Biochemist: What surface does this minibinder cover on its target, the non-heme iron oxygenase ferredoxin subunit from Pseudomonadota?

The target sequence is MCGNAGWHRAATLDQVTEDEPLALQVGERRIALFRVGEEIFATDDVCTHAFALLSDGLQEGCVIECPLHNARFEVRTGRALSSPAERDLDTFPVRVAGEAIEILLPA

The 64-residue starting binder is NKYIIIYLLYKGKLYMFIFPKPGMGFSYEEQERFYAPFRKVWKLVKKEIKAKRKKSKSKLHKHQ

A model of the two together, with the target as the first chain:
Amino acid sequence: MCGNAGWHRAATLDQVTEDEPLALQVGERRIALFRVGEEIFATDDVCTHAFALLSDGLQEGCVIECPLHNARFEVRTGRALSSPAERDLDTFPVRVAGEAIEILLPA
Amino acid sequence: NKYIIIYLLYKGKLYMFIFPKPGMGFSYEEQERFYAPFRKVWKLVKKEIKAKRKKSKSKLHKHQ
């Protein structure tokens, strides 16, 4: 991580629930926010296999199911859990200040 | 070939959607325009899947 890495104001806590992950656009990046209990996690929103948005998928606890191809990912680590996922999702650090959710993005 | 084809079955009807491939020069707005028809039908499918999963969990007490 070098250059222009920084914390970005991404959302508020009330925008993310366990039933409804939140899709964000920061520049050209598509980011998904997930809530698991009281914790917030951030990953790439685009499934690693095809253009499909994980924020539209089905969340069961720490697992998000892609709308296409039934690929499953662990939201806290980005780890691919099943075929046909070919590689892990990128993840991004998250911090919560009051009701604000911020994410750390590389340059 | 800039596109992929996706099929979705909902209420006995087969829907066909065309999605742009990543990295083929489509803007976010163009990607959203192609994806939006799929998302609309998928939201209905997702709602039904969630309802079935919730109904299955709530019916566990009916076995007792």

Structural biologist: It covers a patch made largely of loops, where exposed phenylalanine, leucine and proline side chains lie among acidic residues, histidines and an arginine. The binder lays a long helix across it, with two strands alongside. All the structures and binding outcomes here come from computation rather than measurement.

Biochemist: How does the design with Tyr28Glu, in the binder's helix, compare with the start?

Structural biologist: It ranks far better and becomes the current lead. Tyr28 lies against the target's Gln25 and Arg30, whereas Glu28 meets its Phe51. The binder's Glu32 also reaches Phe51, though some contacts go, including the hydrogen bond from binder Gln31 to Arg30. An acid may suit the neighbourhood of that arginine, or the helix may sit better without the bulky ring.

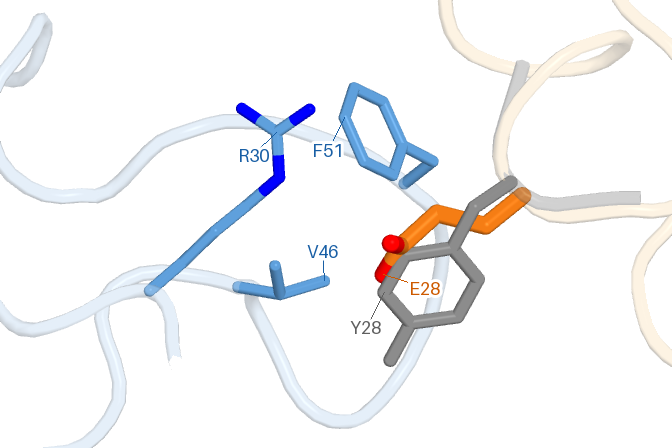
Tyr28Glu, with the old binder laid onto the new pose, the old side chain gray, the new one orange, and target Arg30, Val46 and Phe51 blue. Here and below, any dashes link polar atoms that lie close in one sampled model; the text goes by what most predictions agree on, which may be fewer bonds.

Biochemist: With Glu28 kept, what about Gln31Ile, one turn along?

Structural biologist: That ranks worse, so glutamine stays. Both side chains touch the target's Phe51, while the binder's Lys46 trades a hydrogen bond to the backbone of target Gly57 for contact with Leu58. These contacts offer no clear explanation.

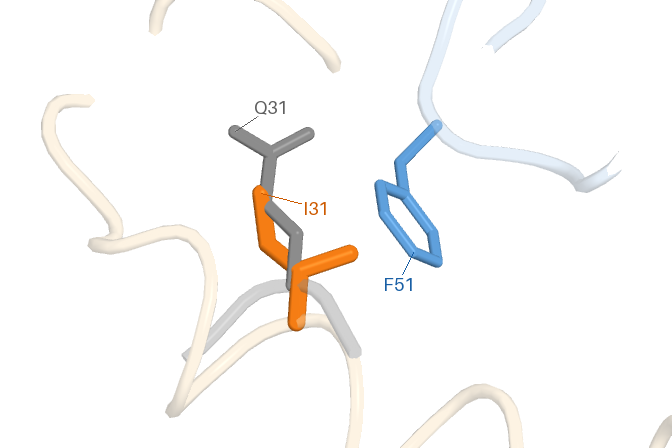
Gln31Ile beside target Phe51.

Biochemist: And Lys50Leu, toward the far end of the helix?

Structural biologist: The design ranks better and takes over as the current lead. Leucine keeps contact with the target's Asp19 but gives up lysine's hydrogen bond to that backbone and its salt bridge to Glu20. The binder's Lys46 now bonds to the Asp19 backbone in place of that of target Asp56. Perhaps an uncharged neighbour frees that site for Lys46.

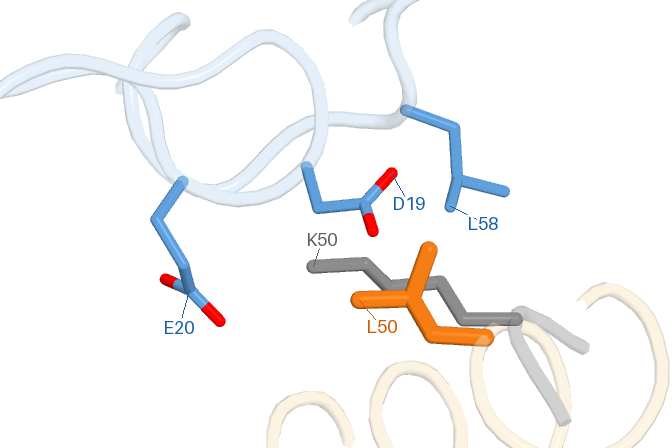
Lys50Leu with target Asp19, Glu20 and Leu58.

Biochemist: What does Tyr35Arg do in the middle of the helix?

Structural biologist: It ranks far worse and is dropped. Tyrosine nestles against the target's Phe51, Ala52 and Leu53, hydrogen bonding to the Leu53 backbone and to Asp56. Arginine retains some packing and bonds to the Phe51 backbone, but loses tyrosine's hydrogen bonds and brings positive charge near target Arg30. Poorer fit and repulsion probably both contribute.

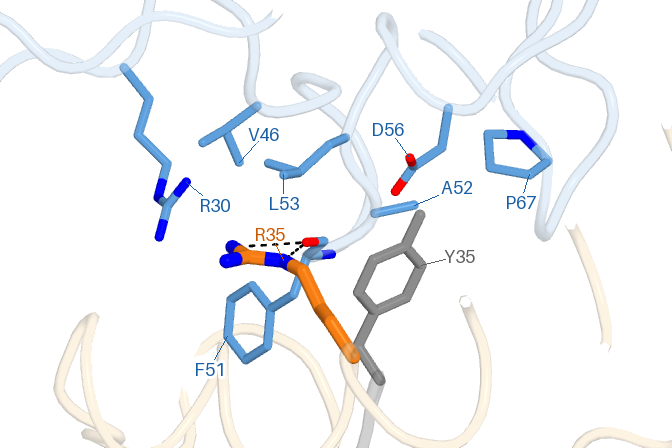
Tyr35Arg among target Arg30, Phe51, Ala52, Leu53 and Asp56.

Biochemist: How about reversing a charge on the helix with Arg39Glu?

Structural biologist: The ranking is about the same, so the current lead stands. Arginine's salt bridge to the target's Asp56 gives way to an acid touching an acid, and the binder's Lys46 gains contact with Asp56. The bridge seems to contribute little, possibly because water screens these charges.

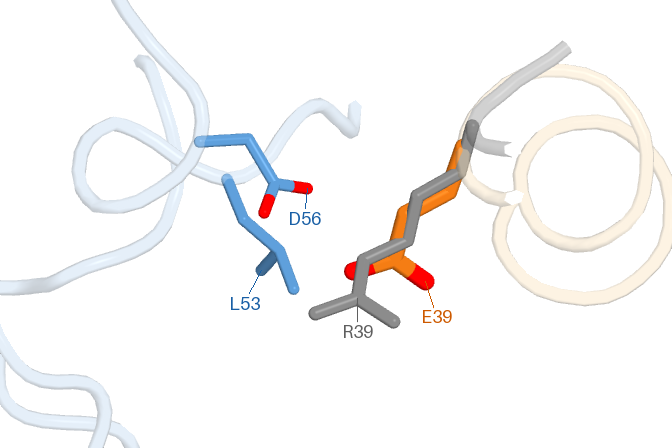
Arg39Glu near target Leu53 and Asp56.

Biochemist: And shortening a helix acid with Glu32Asp?

Structural biologist: It comes out level and isn't kept. Aspartate preserves both the salt bridge to the target's Arg30 and the contact with Phe51, so either length appears to serve.

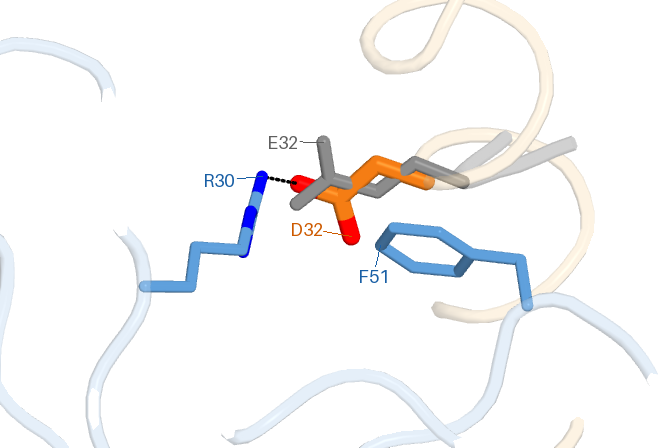
Glu32Asp with target Arg30 and Phe51.

Biochemist: What happens with Ile6Val, in the first strand?

Structural biologist: The rank hardly moves, and isoleucine stays. It touches the target's Leu68 and His69, while the smaller valine reaches only Leu68. The extra reach looks dispensable.

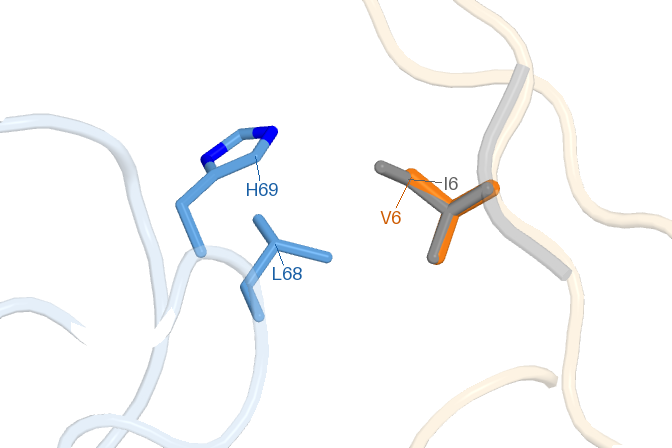
Ile6Val beside target Leu68 and His69.

Biochemist: Back on the helix, how does Phe38Ser fare?

Structural biologist: This design ranks worse and is set aside. The phenyl ring rests on the target's Pro67 and Leu68, but serine makes no lasting contact. A small polar group probably leaves that greasy surface poorly covered.

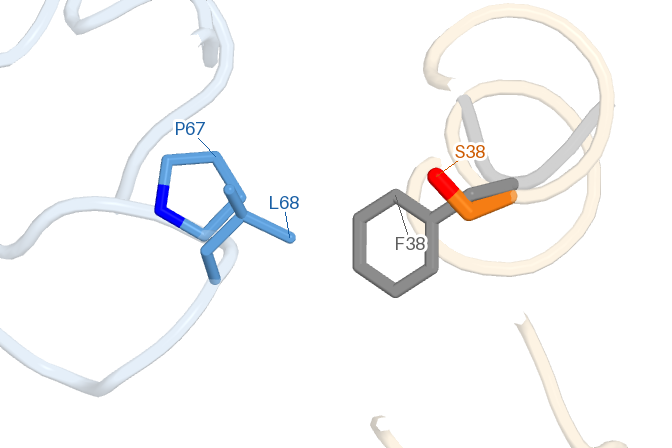
Phe38Ser facing target Pro67 and Leu68.

Biochemist: What about Ile4Glu, in the first strand?

Structural biologist: It ranks better, so Glu4 joins Glu28 and Leu50 in the current lead. Isoleucine only grazes the target's His69, whereas glutamate lies against it and forms a hydrogen bond. Giving the histidine ring a polar partner is the likely benefit.

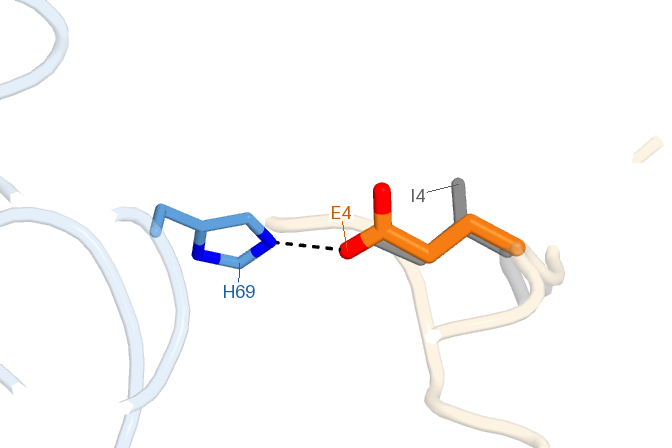
Ile4Glu next to target His69.

Biochemist: How does a different aromatic on the helix do, Trp42Tyr?

Structural biologist: About equally, so tryptophan remains. It bonds to the backbone of target Asp56 and spans Leu58 and Pro67, of which tyrosine keeps only Pro67. New contacts from binder Tyr35 to Pro67 and from binder Lys46 to target Gly57 may compensate.

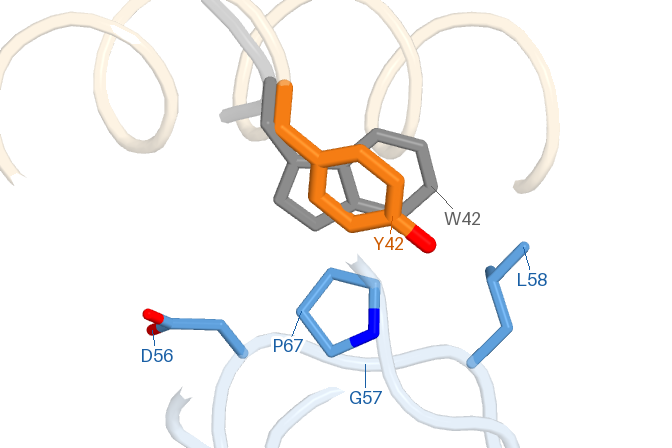
Trp42Tyr with target Asp56, Gly57, Leu58 and Pro67.

Biochemist: Returning to binder position 31, what of Gln31His?

Structural biologist: It ties with the current lead and isn't adopted. Histidine stays against the target's Phe51 but lacks the hydrogen bond that glutamine now makes to its backbone. Since isoleucine does worse here, polarity or the absence of branching near the helix backbone may matter more than that bond.

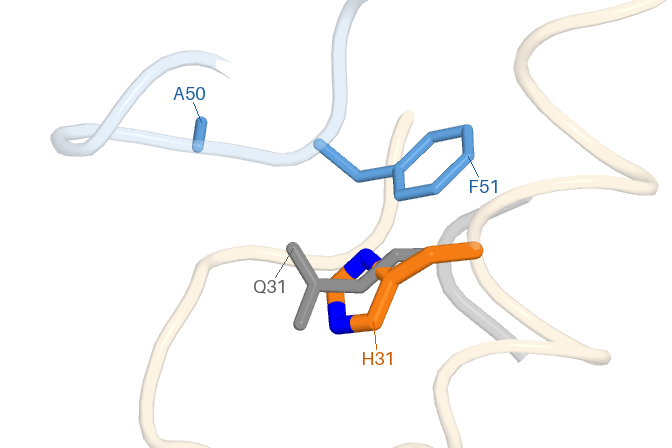
Gln31His beside target Ala50 and Phe51.

Biochemist: And the swap to an isomer, Leu50Ile?

Structural biologist: There is no real change in rank, and leucine stays. Both touch the target's Asp19. A salt bridge appears between binder Lys54 and Asp19, without evident benefit.

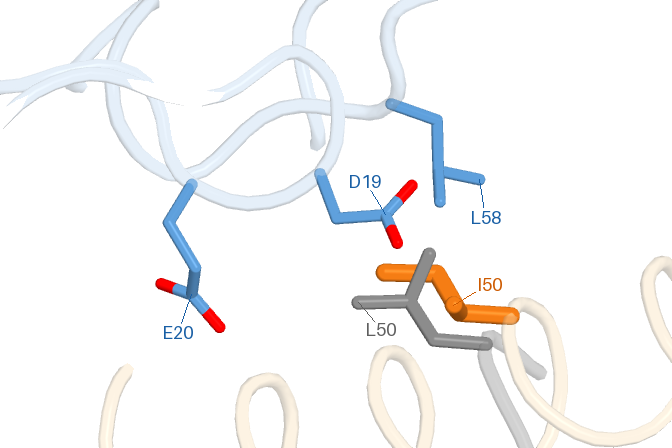
Leu50Ile near target Asp19, Glu20 and Leu58.

Biochemist: What does Lys43Ile do on the helix?

Structural biologist: It ranks much the same and is left out. Lysine only brushes the target's Asp56 and isoleucine has no persistent partner, which suggests a peripheral position.

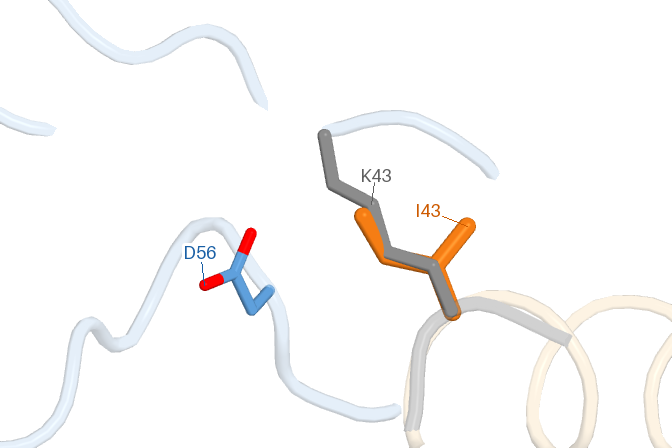
Lys43Ile with target Asp56.

Biochemist: How about Phe38Ile?

Structural biologist: That design holds level, without displacing the current lead. Isoleucine loses the target's Pro67 but keeps Leu68. Meanwhile binder Phe19 picks up target Ala50 and His69, and binder Trp42 settles against target Asp56. Taken with serine, this suggests the position needs hydrophobic bulk, though not necessarily a ring.

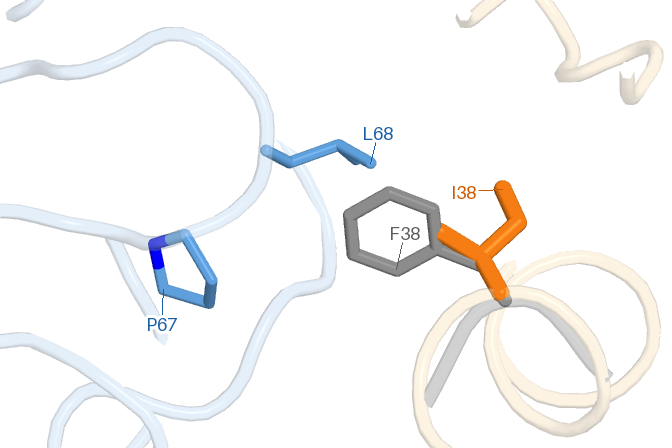
Phe38Ile facing target Pro67 and Leu68.

Biochemist: And adding a charge late in the helix with Ile49Lys?

Structural biologist: The ranking is essentially unchanged, so isoleucine remains. Either residue leans on the target's Leu58, presumably because lysine's hydrocarbon stem can stand in for a nonpolar side chain.

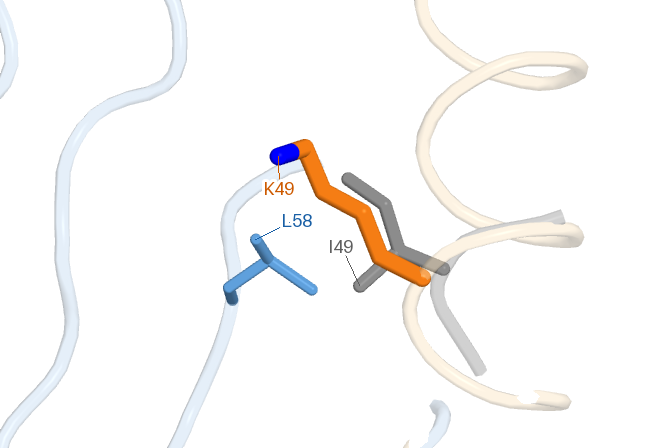
Ile49Lys beside target Leu58.

Biochemist: What comes of Arg39Asn?

Structural biologist: Another tie, and it isn't kept. A hydrogen bond to the target's Asp56 replaces arginine's packing and salt bridge. As with glutamate, positive charge here seems optional.

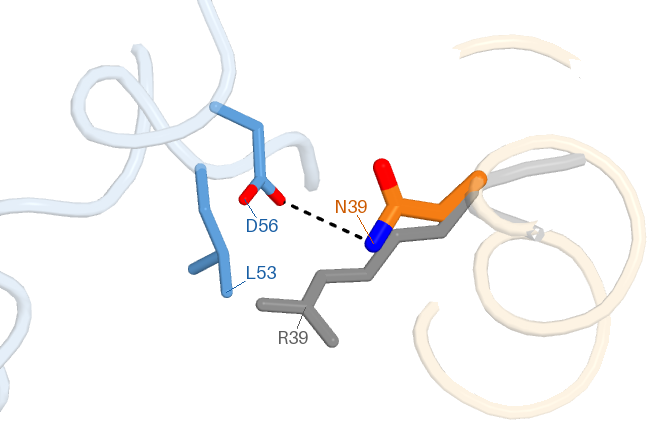
Arg39Asn near target Leu53 and Asp56.

Biochemist: How does Lys46Arg, also on the helix, compare?

Structural biologist: It ranks alongside the current lead, which keeps lysine. Lysine bonds to the backbones of target Asp19 and Gly57 and touches Leu58. Arginine retains those bonds and adds the Asp56 backbone and a salt bridge to Glu20, but loses Leu58. That loss, or the cost of shedding water, may offset the added polar contacts.

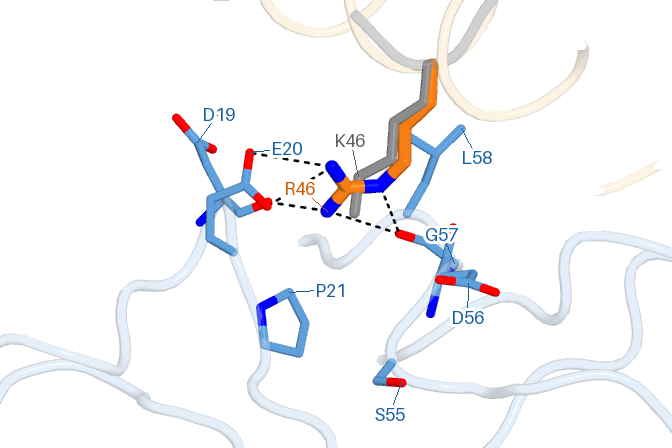
Lys46Arg among target Asp19, Glu20, Asp56, Gly57 and Leu58.

Biochemist: And Arg39Lys?

Structural biologist: Neither better nor worse, so arginine stays. Lysine reproduces the packing and salt bridge with the target's Asp56. Binder Glu28 also gains a salt bridge to target Arg30, with no apparent payoff.

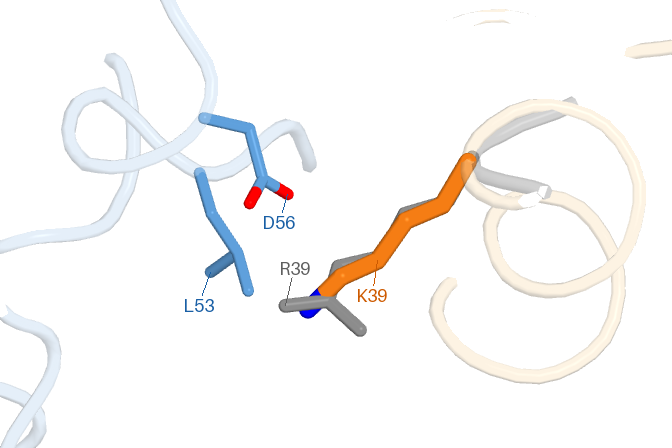
Arg39Lys with target Leu53 and Asp56.

Biochemist: What about Leu50Val?

Structural biologist: It ranks about the same and isn't carried forward. Valine still touches the target's Asp19, and binder Lys46 gains contact with target Asp56. The exact shape of this aliphatic side chain appears unimportant.

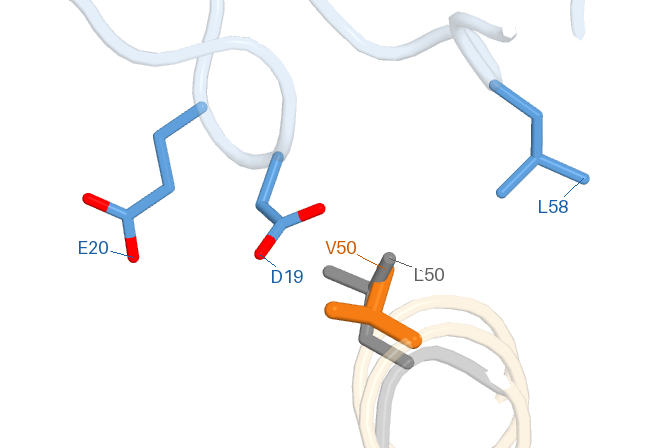
Leu50Val beside target Asp19, Glu20 and Leu58.

Biochemist: Which design is best overall?

Structural biologist: The one with Ile4Glu+Tyr28Glu+Lys50Leu. It ranks far better than the start, and its interface is predicted with confidence.

Its sequence is NKYEIIYLLYKGKLYMFIFPKPGMGFSEEEQERFYAPFRKVWKLVKKEILAKRKKSKSKLHKHQ

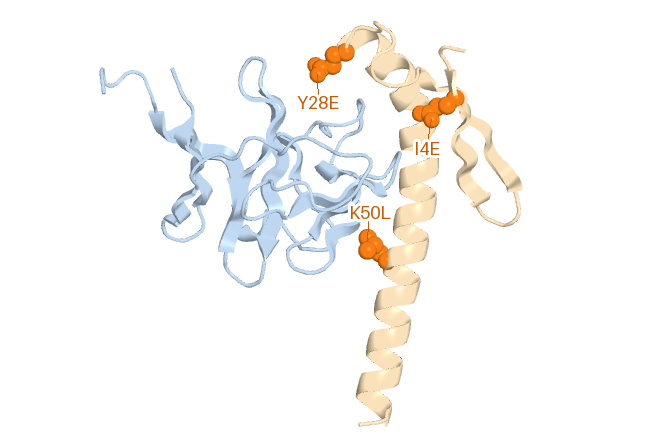
The whole final complex, with the target pale blue, the binder pale orange and the Ile4Glu+Tyr28Glu+Lys50Leu side chains as orange spheres.

Biochemist: So what does this target want from a binder?

Structural biologist: The predictions favor a helix that covers the exposed hydrophobic residues while pairing with the polar groups between them. At its centre are binder Tyr35, whose ring and hydroxyl suit the target's Phe51, Leu53 and Asp56, and a bulky hydrophobe at binder position 38, phenylalanine or isoleucine, over target Leu68. Tryptophan or tyrosine serves at binder position 42, against target Pro67.

Around that core, they favor glutamate at binder position 28 beside target Phe51, glutamate at position 4 for target His69, and leucine, isoleucine or valine at position 50 by target Asp19. On the binder, position 31 accepts glutamine or histidine, 32 either acid, and 46 lysine or arginine for bonding to the target's backbone. Positions 6, 39, 43 and 49 tolerate the swaps tried.

In the binder, the predictions argue most against arginine at 35 and tyrosine at 28, and also against serine at 38, isoleucine at 31 or 4, and lysine at 50. They give little reason to chase salt bridges for their own sake, since designs here gain or lose them with hardly any change in predicted binding.